Mutating a minibinder against an archaeal tRNA-guanine(15) transglycosylase

The surface this binder covers is a helix and its neighbouring loops, where hydrophobic and aromatic side chains lie among charged ones. It belongs to tRNA-guanine(15) transglycosylase from Euryarchaeota, of which the sequence below may be a single domain. All structures and binding outcomes here are computed predictions, with no laboratory measurement behind them.

Target sequence: MYKRSKYRGFSEALSRSDALKIIRRIADFQFSDGAGEILFPNEVKIVFSTTGKPRQMLLNDRRVATLRPKDGFLTLGILGAESLRRNFSYPRFRVCMMNDVSEFIAEGRNLFAKHVVEVDERIRAGDEVIVVNKEDEILGTGKAILSGNEMLLFERGIAVKIRHGNEASED

Starting binder: MDDELVALYKILSPEQTRTFLEKAMERPNSRKILIDDLRNSPKVREFFSEIFPELSSEQALKILEAKQ

In silico complex, binder last:
Amino acid sequence: MYKRSKYRGFSEALSRSDALKIIRRIADFQFSDGAGEILFPNEVKIVFSTTGKPRQMLLNDRRVATLRPKDGFLTLGILGAESLRRNFSYPRFRVCMMNDVSEFIAEGRNLFAKHVVEVDERIRAGDEVIVVNKEDEILGTGKAILSGNEMLLFERGIAVKIRHGNEASED
Amino acid sequence: MDDELVALYKILSPEQTRTFLEKAMERPNSRKILIDDLRNSPKVREFFSEIFPELSSEQALKILEAKQ
Repeated sequence: MYKRSKYRGFSEALSRSDALKIIRRIADFQFSDGAGEILFPNEVKIVFSTTGKPRQMLLNDRRVATLRPKDGFLTLGILGAESLRRNFSYPRFRVCMMNDVSEFIAEGRNLFAKHVVEVDERIRAGDEVIVVNKEDEILGTGKAILSGNEMLLFERGIAVKIRHGNEASED
Repeated sequence: MDDELVALYKILSPEQTRTFLEKAMERPNSRKILIDDLRNSPKVREFFSEIFPELSSEQALKILEAKQ
């Protein structure tokens, strides 16, 4: 007998207040306790999908984060990365690179392992990370291809696949 | 109440929730939260058993604690 109907459907209309609580909880799981309130203050705009699920979070029309429908993990916009940088001590969530080629990351090019100089050792492959220069200034956001330890050990290959560069231009 | 992990079902299907939790269990911070929730919340224990019907709450805790 199928008895678990309260967990089966999510066709119920989702209020903004409930959506905010849920995305904050996801962020706490994905990043750290407190990240949800840091990323998604009360004034955040939640853009819902056609099925009524949160898809994108904005502040002043700028992307803070996007919710991946496949697995519920968040990807970061530059504004969200800046919120995490300001509120979590270096090196948490950071991949730090040498300054002399940092403009390529800001333009949206991928980060190679040979250019990584410090890293949050807690980073695992697949994690959403923030890429910074030696002054802890945001250069971009993206997906870690290597773990933090691998980034420091490898001399070849992509360490982070950049999703958003801080100064990326449109082509 | 929509506090804790149980609220995930409002935006994720059971299959998506399972995928999310499997990935979360690979992360130290998420494991700490999961352990605390499983120890302290009957609602979370019930929810988790529906998502992972092959595991008891005690087995889930042992797995999570062993990864610490």

The 68-residue binder has four helices. Each trial makes one mutation in the parent sequence, meaning the best design so far, and is judged against it.

Trial 1. D2E lengthens an acidic side chain near the binder's N-terminus, where Asp2 has no lasting contact with the target. Predicted affinity is essentially unchanged. Glu2 finds no steady partner either, as might be expected of a conservative swap outside the interface. The parent sequence stays as it is.

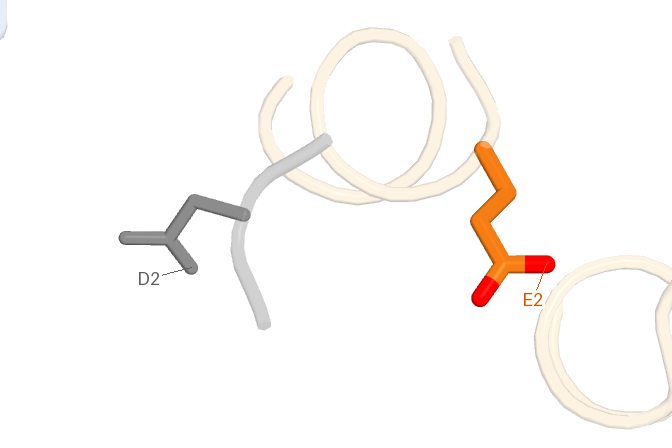
D2E, with the old binder overlaid on the new pose and no target residue near enough to draw; close-ups show the old side chain in gray, the new one in orange and target residues in blue. Each close-up shows one of several predicted models, with close polar atoms joined by dashes; the text counts only contacts that most of the models share.

Trial 2. I33L changes the branching of a residue in binder helix 3 that rests against the target's Phe29. The mutation is expected to enhance affinity. Leu33 keeps that contact and also reaches target Asp28 and Asp33, although the binder's Leu34 slips off Phe29. Leucine branches farther from the backbone, which probably fits this patch better, and it generally suits helices. I33L enters the parent sequence.

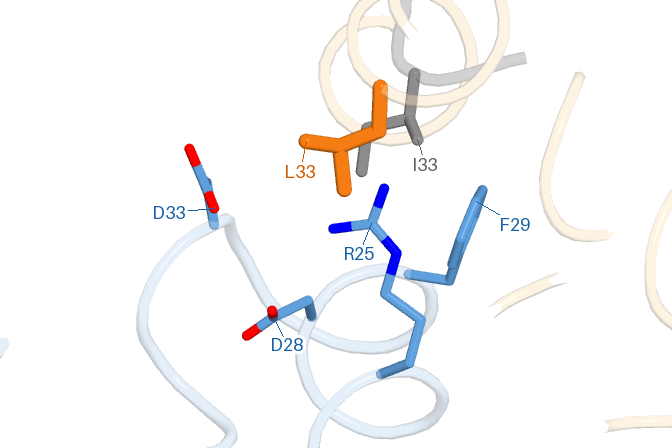
I33L with target Arg25, Asp28, Phe29 and Asp33.

Trial 3. S30L puts a larger, hydrophobic residue in helix 3, where Ser30 touches target Phe29 and hydrogen-bonds to its backbone. The predicted effect is strongly negative. The complex no longer has a reliable modelled pose, so new contacts cannot be described. Leucine may simply be too bulky this close to Phe29, and it is discarded.

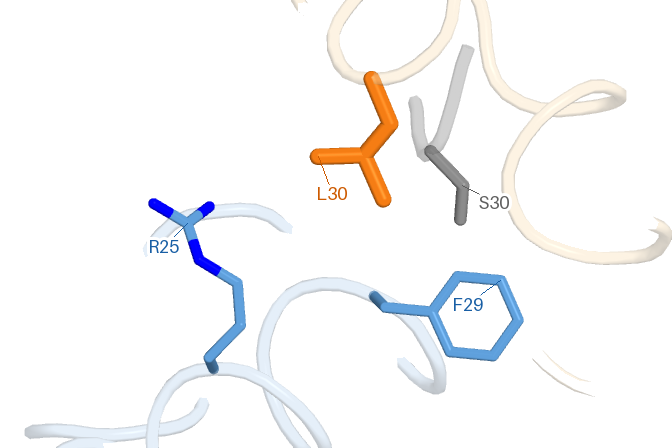
S30L with target Arg25 and Phe29.

Trial 4. S30G removes the same serine side chain, the one lying against target Phe29. This is predicted to be highly advantageous. Gly30 only grazes Phe29, while the binder's Arg27 gains contact with target Phe73. With glycine ahead of serine and leucine far behind, space seems to matter more here than a hydrogen bond. The parent sequence now carries I33L and S30G.

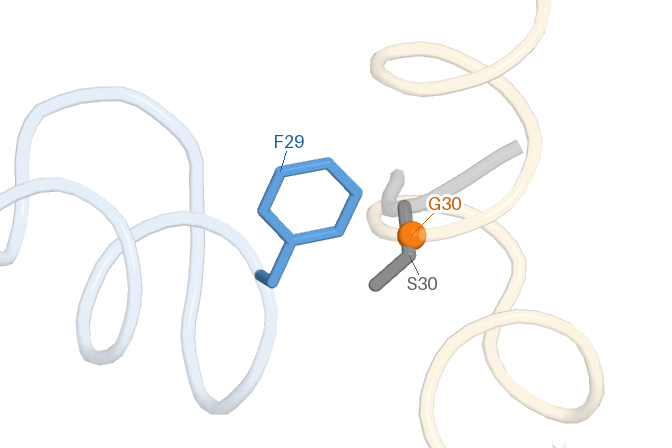
S30G beside target Phe29.

Trial 5. N29Q extends the binder's Asn29, which touches target Ser32 and hydrogen-bonds to the backbone of target Asp28 and Asp33. The predicted effect is neutral. Gln29 keeps only the Ser32 contact, and the binder's Lys23 loses its salt bridge to target Asp71. These polar links appear dispensable or offset by other adjustments. Asn29 is retained.

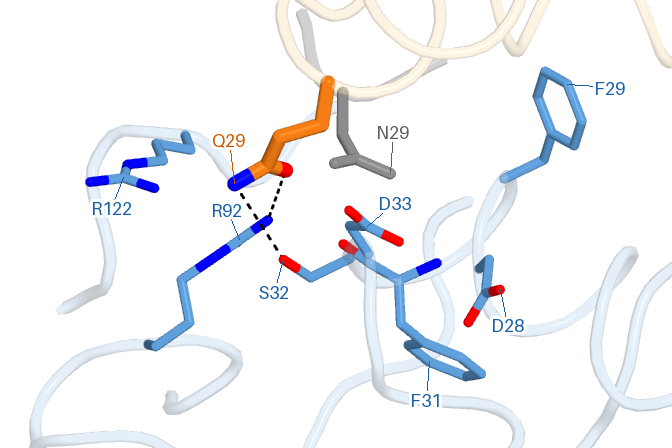
N29Q among target residues including Asp28, Phe29, Ser32 and Asp33.

Trial 6. L33R places a positive charge where the binder's Leu33 meets target Asp28, Phe29 and Asp33. It is expected to reduce affinity sharply, even though Arg33 forms salt bridges with both aspartates and still touches Phe29. Exposed ion pairs often barely repay the cost of shedding water, and they may be a poor trade for leucine's compact hydrophobic fit. The mutation is dropped.

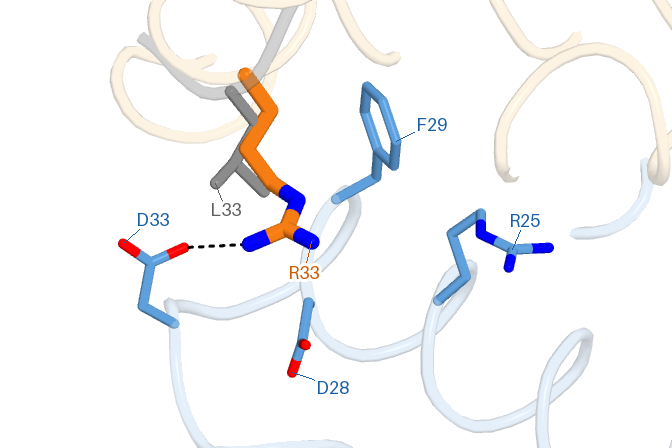
L33R with target Arg25, Asp28, Phe29 and Asp33.

Trial 7. L33Y offers an aromatic ring to the same target trio of Asp28, Phe29 and Asp33. The change is predicted to be very damaging. Tyr33 lies against target Arg25, Asp28 and Phe29 and hydrogen-bonds to Asp33, but the binder's Asn29 loses its own bond to that residue. Taken together, the four side chains seen here suggest a site for a medium-sized aliphatic group. Leu33 stays.

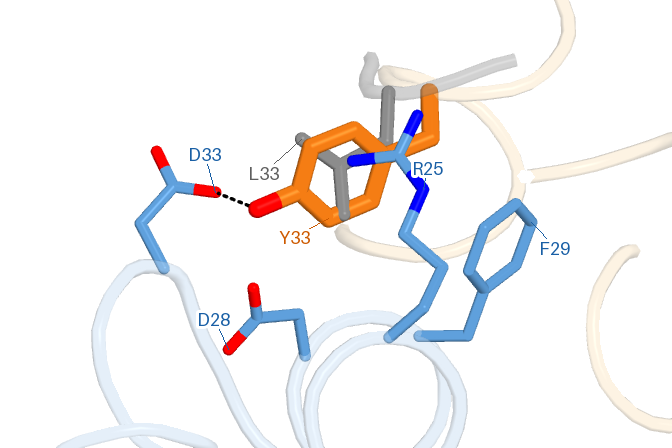
L33Y with target Arg25, Asp28, Phe29 and Asp33.

Trial 8. Q16H alters a residue in binder helix 2 that hydrogen-bonds to the backbone of target Pro69. The swap is predicted to be tolerated, with no clear gain. His16 preserves the bond and adds contact with target Lys70, so it appears to do much the same job as glutamine. The parent sequence is unchanged.

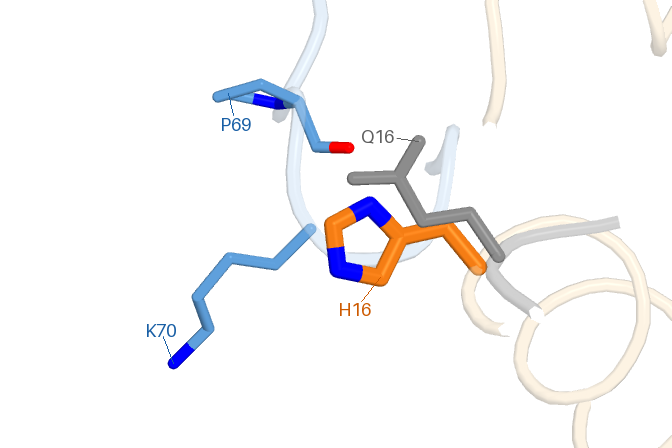
Q16H beside target Pro69 and Lys70.

Trial 9. L5V shortens a residue in binder helix 1 that leans on target Phe29. The predicted effect is negative. Val5 still reaches the ring, while the binder's Leu33 loses contact with target Asp33. Valine's shorter reach and lower helix propensity may loosen the packing around Phe29, and Leu5 is kept.

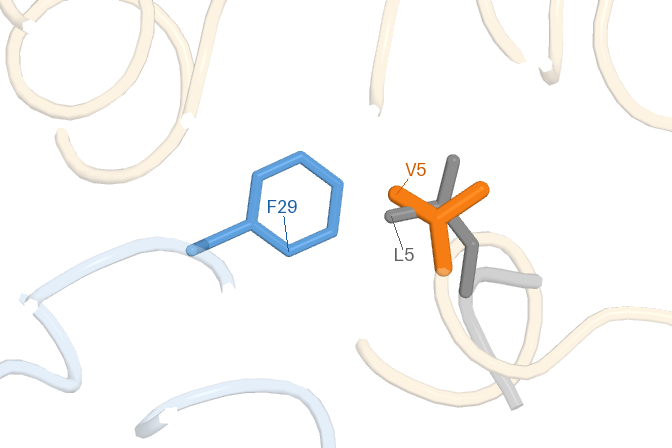
L5V beside target Phe29.

Trial 10. F20L takes the ring from Phe20 in binder helix 2, which nestles among target Ile26, Phe29, Gly72 and Phe73. A large loss of affinity is predicted. The pose shifts, and Leu20 touches Ile26, Phe29 and Gln30 but no longer Gly72 or Phe73. The broad ring probably anchors the binder by spanning the target's helix and the neighbouring strand. Phe20 remains.

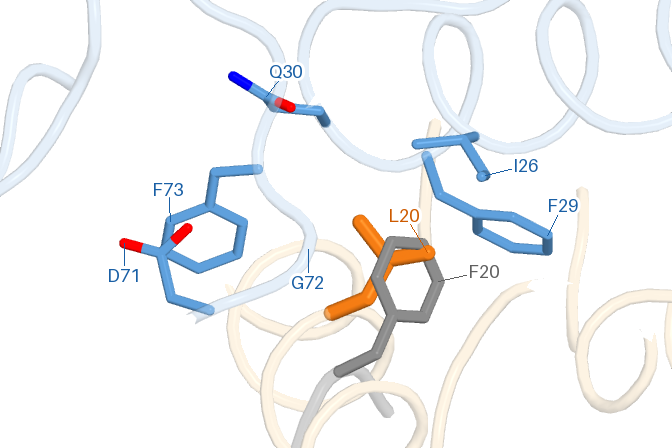
F20L with target Ile26, Phe29, Gln30, Asp71, Gly72 and Phe73.

Trial 11. E4P replaces a glutamate near the start of binder helix 1 that lies against target Lys21 and Arg25. Here the mutation is predicted to be advantageous. Pro4 touches the same pair, and the binder's Met1 settles onto target Lys21 and Ile22. Proline is often comfortable in a helix's first turn and may steady the N-terminus against the target. E4P joins S30G and I33L in the parent sequence.

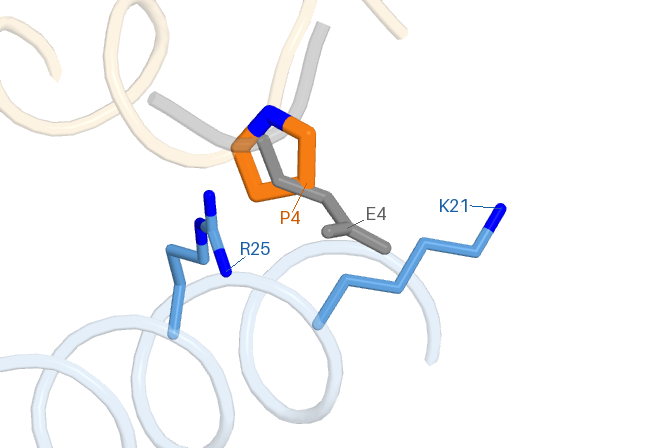
E4P with target Lys21 and Arg25.

Trial 12. L8A trims the helix 1 leucine that contacts target Ile26. The predicted effect is markedly negative. Ala8 falls short of Ile26 and only brushes Ile22, while the binder's Val6, Glu46 and Glu50 lose contacts with the target's N-terminal loop. A cavity in the hydrophobic centre of the interface is the likely cause, and Leu8 is retained.

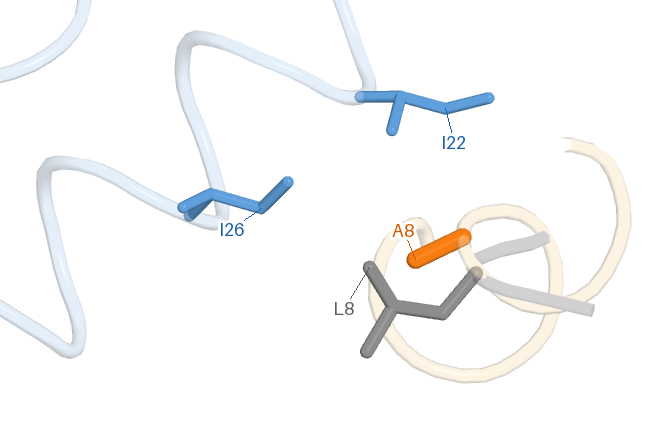
L8A with target Ile22 and Ile26.

Trial 13. F47Q substitutes a polar amide for the ring in binder helix 4 that sits against target Tyr7. This is expected to reduce affinity greatly. Gln47 makes no lasting target contact, and the binder's Val6 and Tyr9 also part from Tyr7. Phe47 seems to hold together a hydrophobic cradle for that tyrosine, and it stays in place.

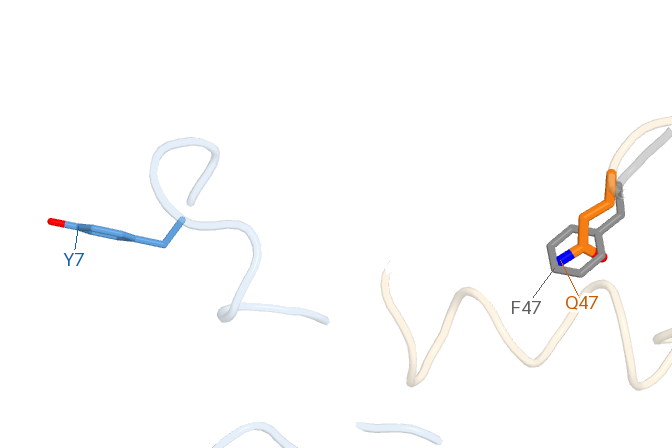
F47Q beside target Tyr7.

Trial 14. Q16E turns the binder amide that hydrogen-bonds to the backbone of target Pro69 into an acid. Predicted binding holds about level. Glu16 gives up the bond and rests against target Lys70 without a salt bridge. Since glutamine, histidine and glutamate fare alike, this bond probably contributes little. The parent sequence keeps Gln16.

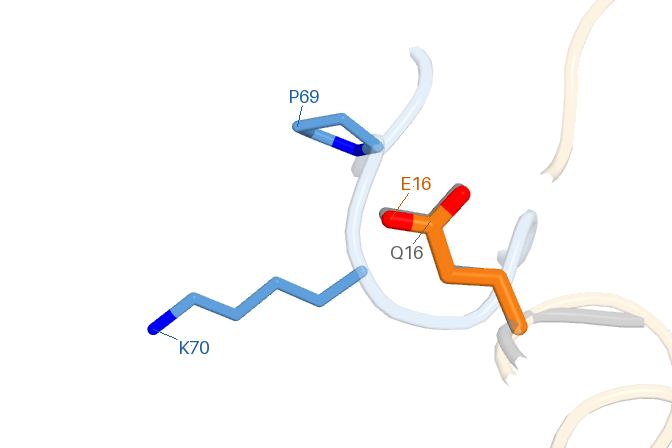
Q16E beside target Pro69 and Lys70.

Trial 15. A7G removes the methyl group with which binder helix 1 touches target Ile22. The loss is predicted to be tolerated. Gly7 hardly meets Ile22, while the binder's Ile11 picks up target Leu14, perhaps compensating for so small a contact. With nothing gained overall, Ala7 remains.

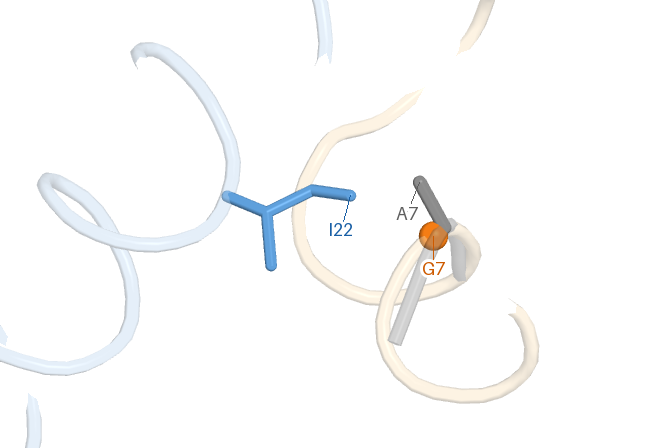
A7G beside target Ile22.

Trial 16. E46L puts a hydrophobic residue in place of the helix 4 glutamate that forms a salt bridge with target Lys6. No appreciable change in affinity is expected. Leu46 has no steady partner, suggesting that the salt bridge adds little. The binder's Val6 and Tyr9 also leave target Tyr7, and the contacts do not explain why this costs so little. The mutation is not adopted.

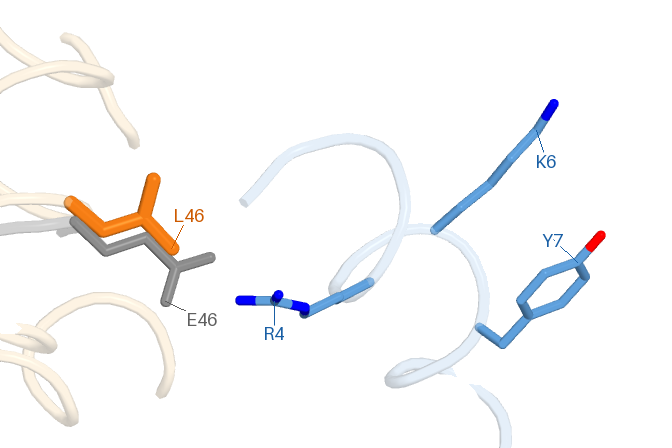
E46L with target Arg4, Lys6 and Tyr7.

The best design carries E4P, S30G and I33L. It is predicted to bind far better than the starting binder, and its interface is modelled with confidence.

Final binder: MDDPLVALYKILSPEQTRTFLEKAMERPNGRKLLIDDLRNSPKVREFFSEIFPELSSEQALKILEAKQ

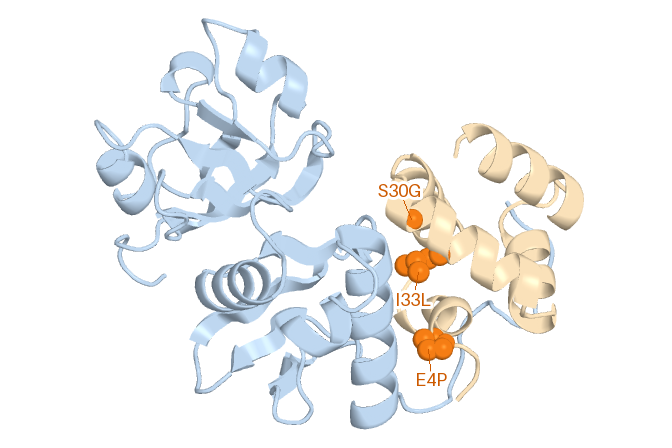
The final complex, with the target in pale blue, the binder in pale orange and the mutated side chains as orange spheres.

The predictions favor a binder that fits closely over the target's Ile26, Phe29, Gly72 and Phe73. That means an aromatic ring at binder position 20 and leucines at 5, 8 and 33. A second ring, at binder position 47, serves the separate patch around target Tyr7. Backbone-shaping residues have a place too, with glycine favored at binder position 30, beside target Phe29, and proline at position 4, near target Lys21 and Arg25.

Binder positions 2, 7, 16, 29 and 46 accept the substitutions tried with little predicted change. The changes to avoid are shrinking binder residues 5, 8 or 20, making 47 polar, adding bulk at 30, and placing arginine or tyrosine at 33. In these models, a well-fitted hydrophobic side chain counts for more than an extra hydrogen bond or salt bridge.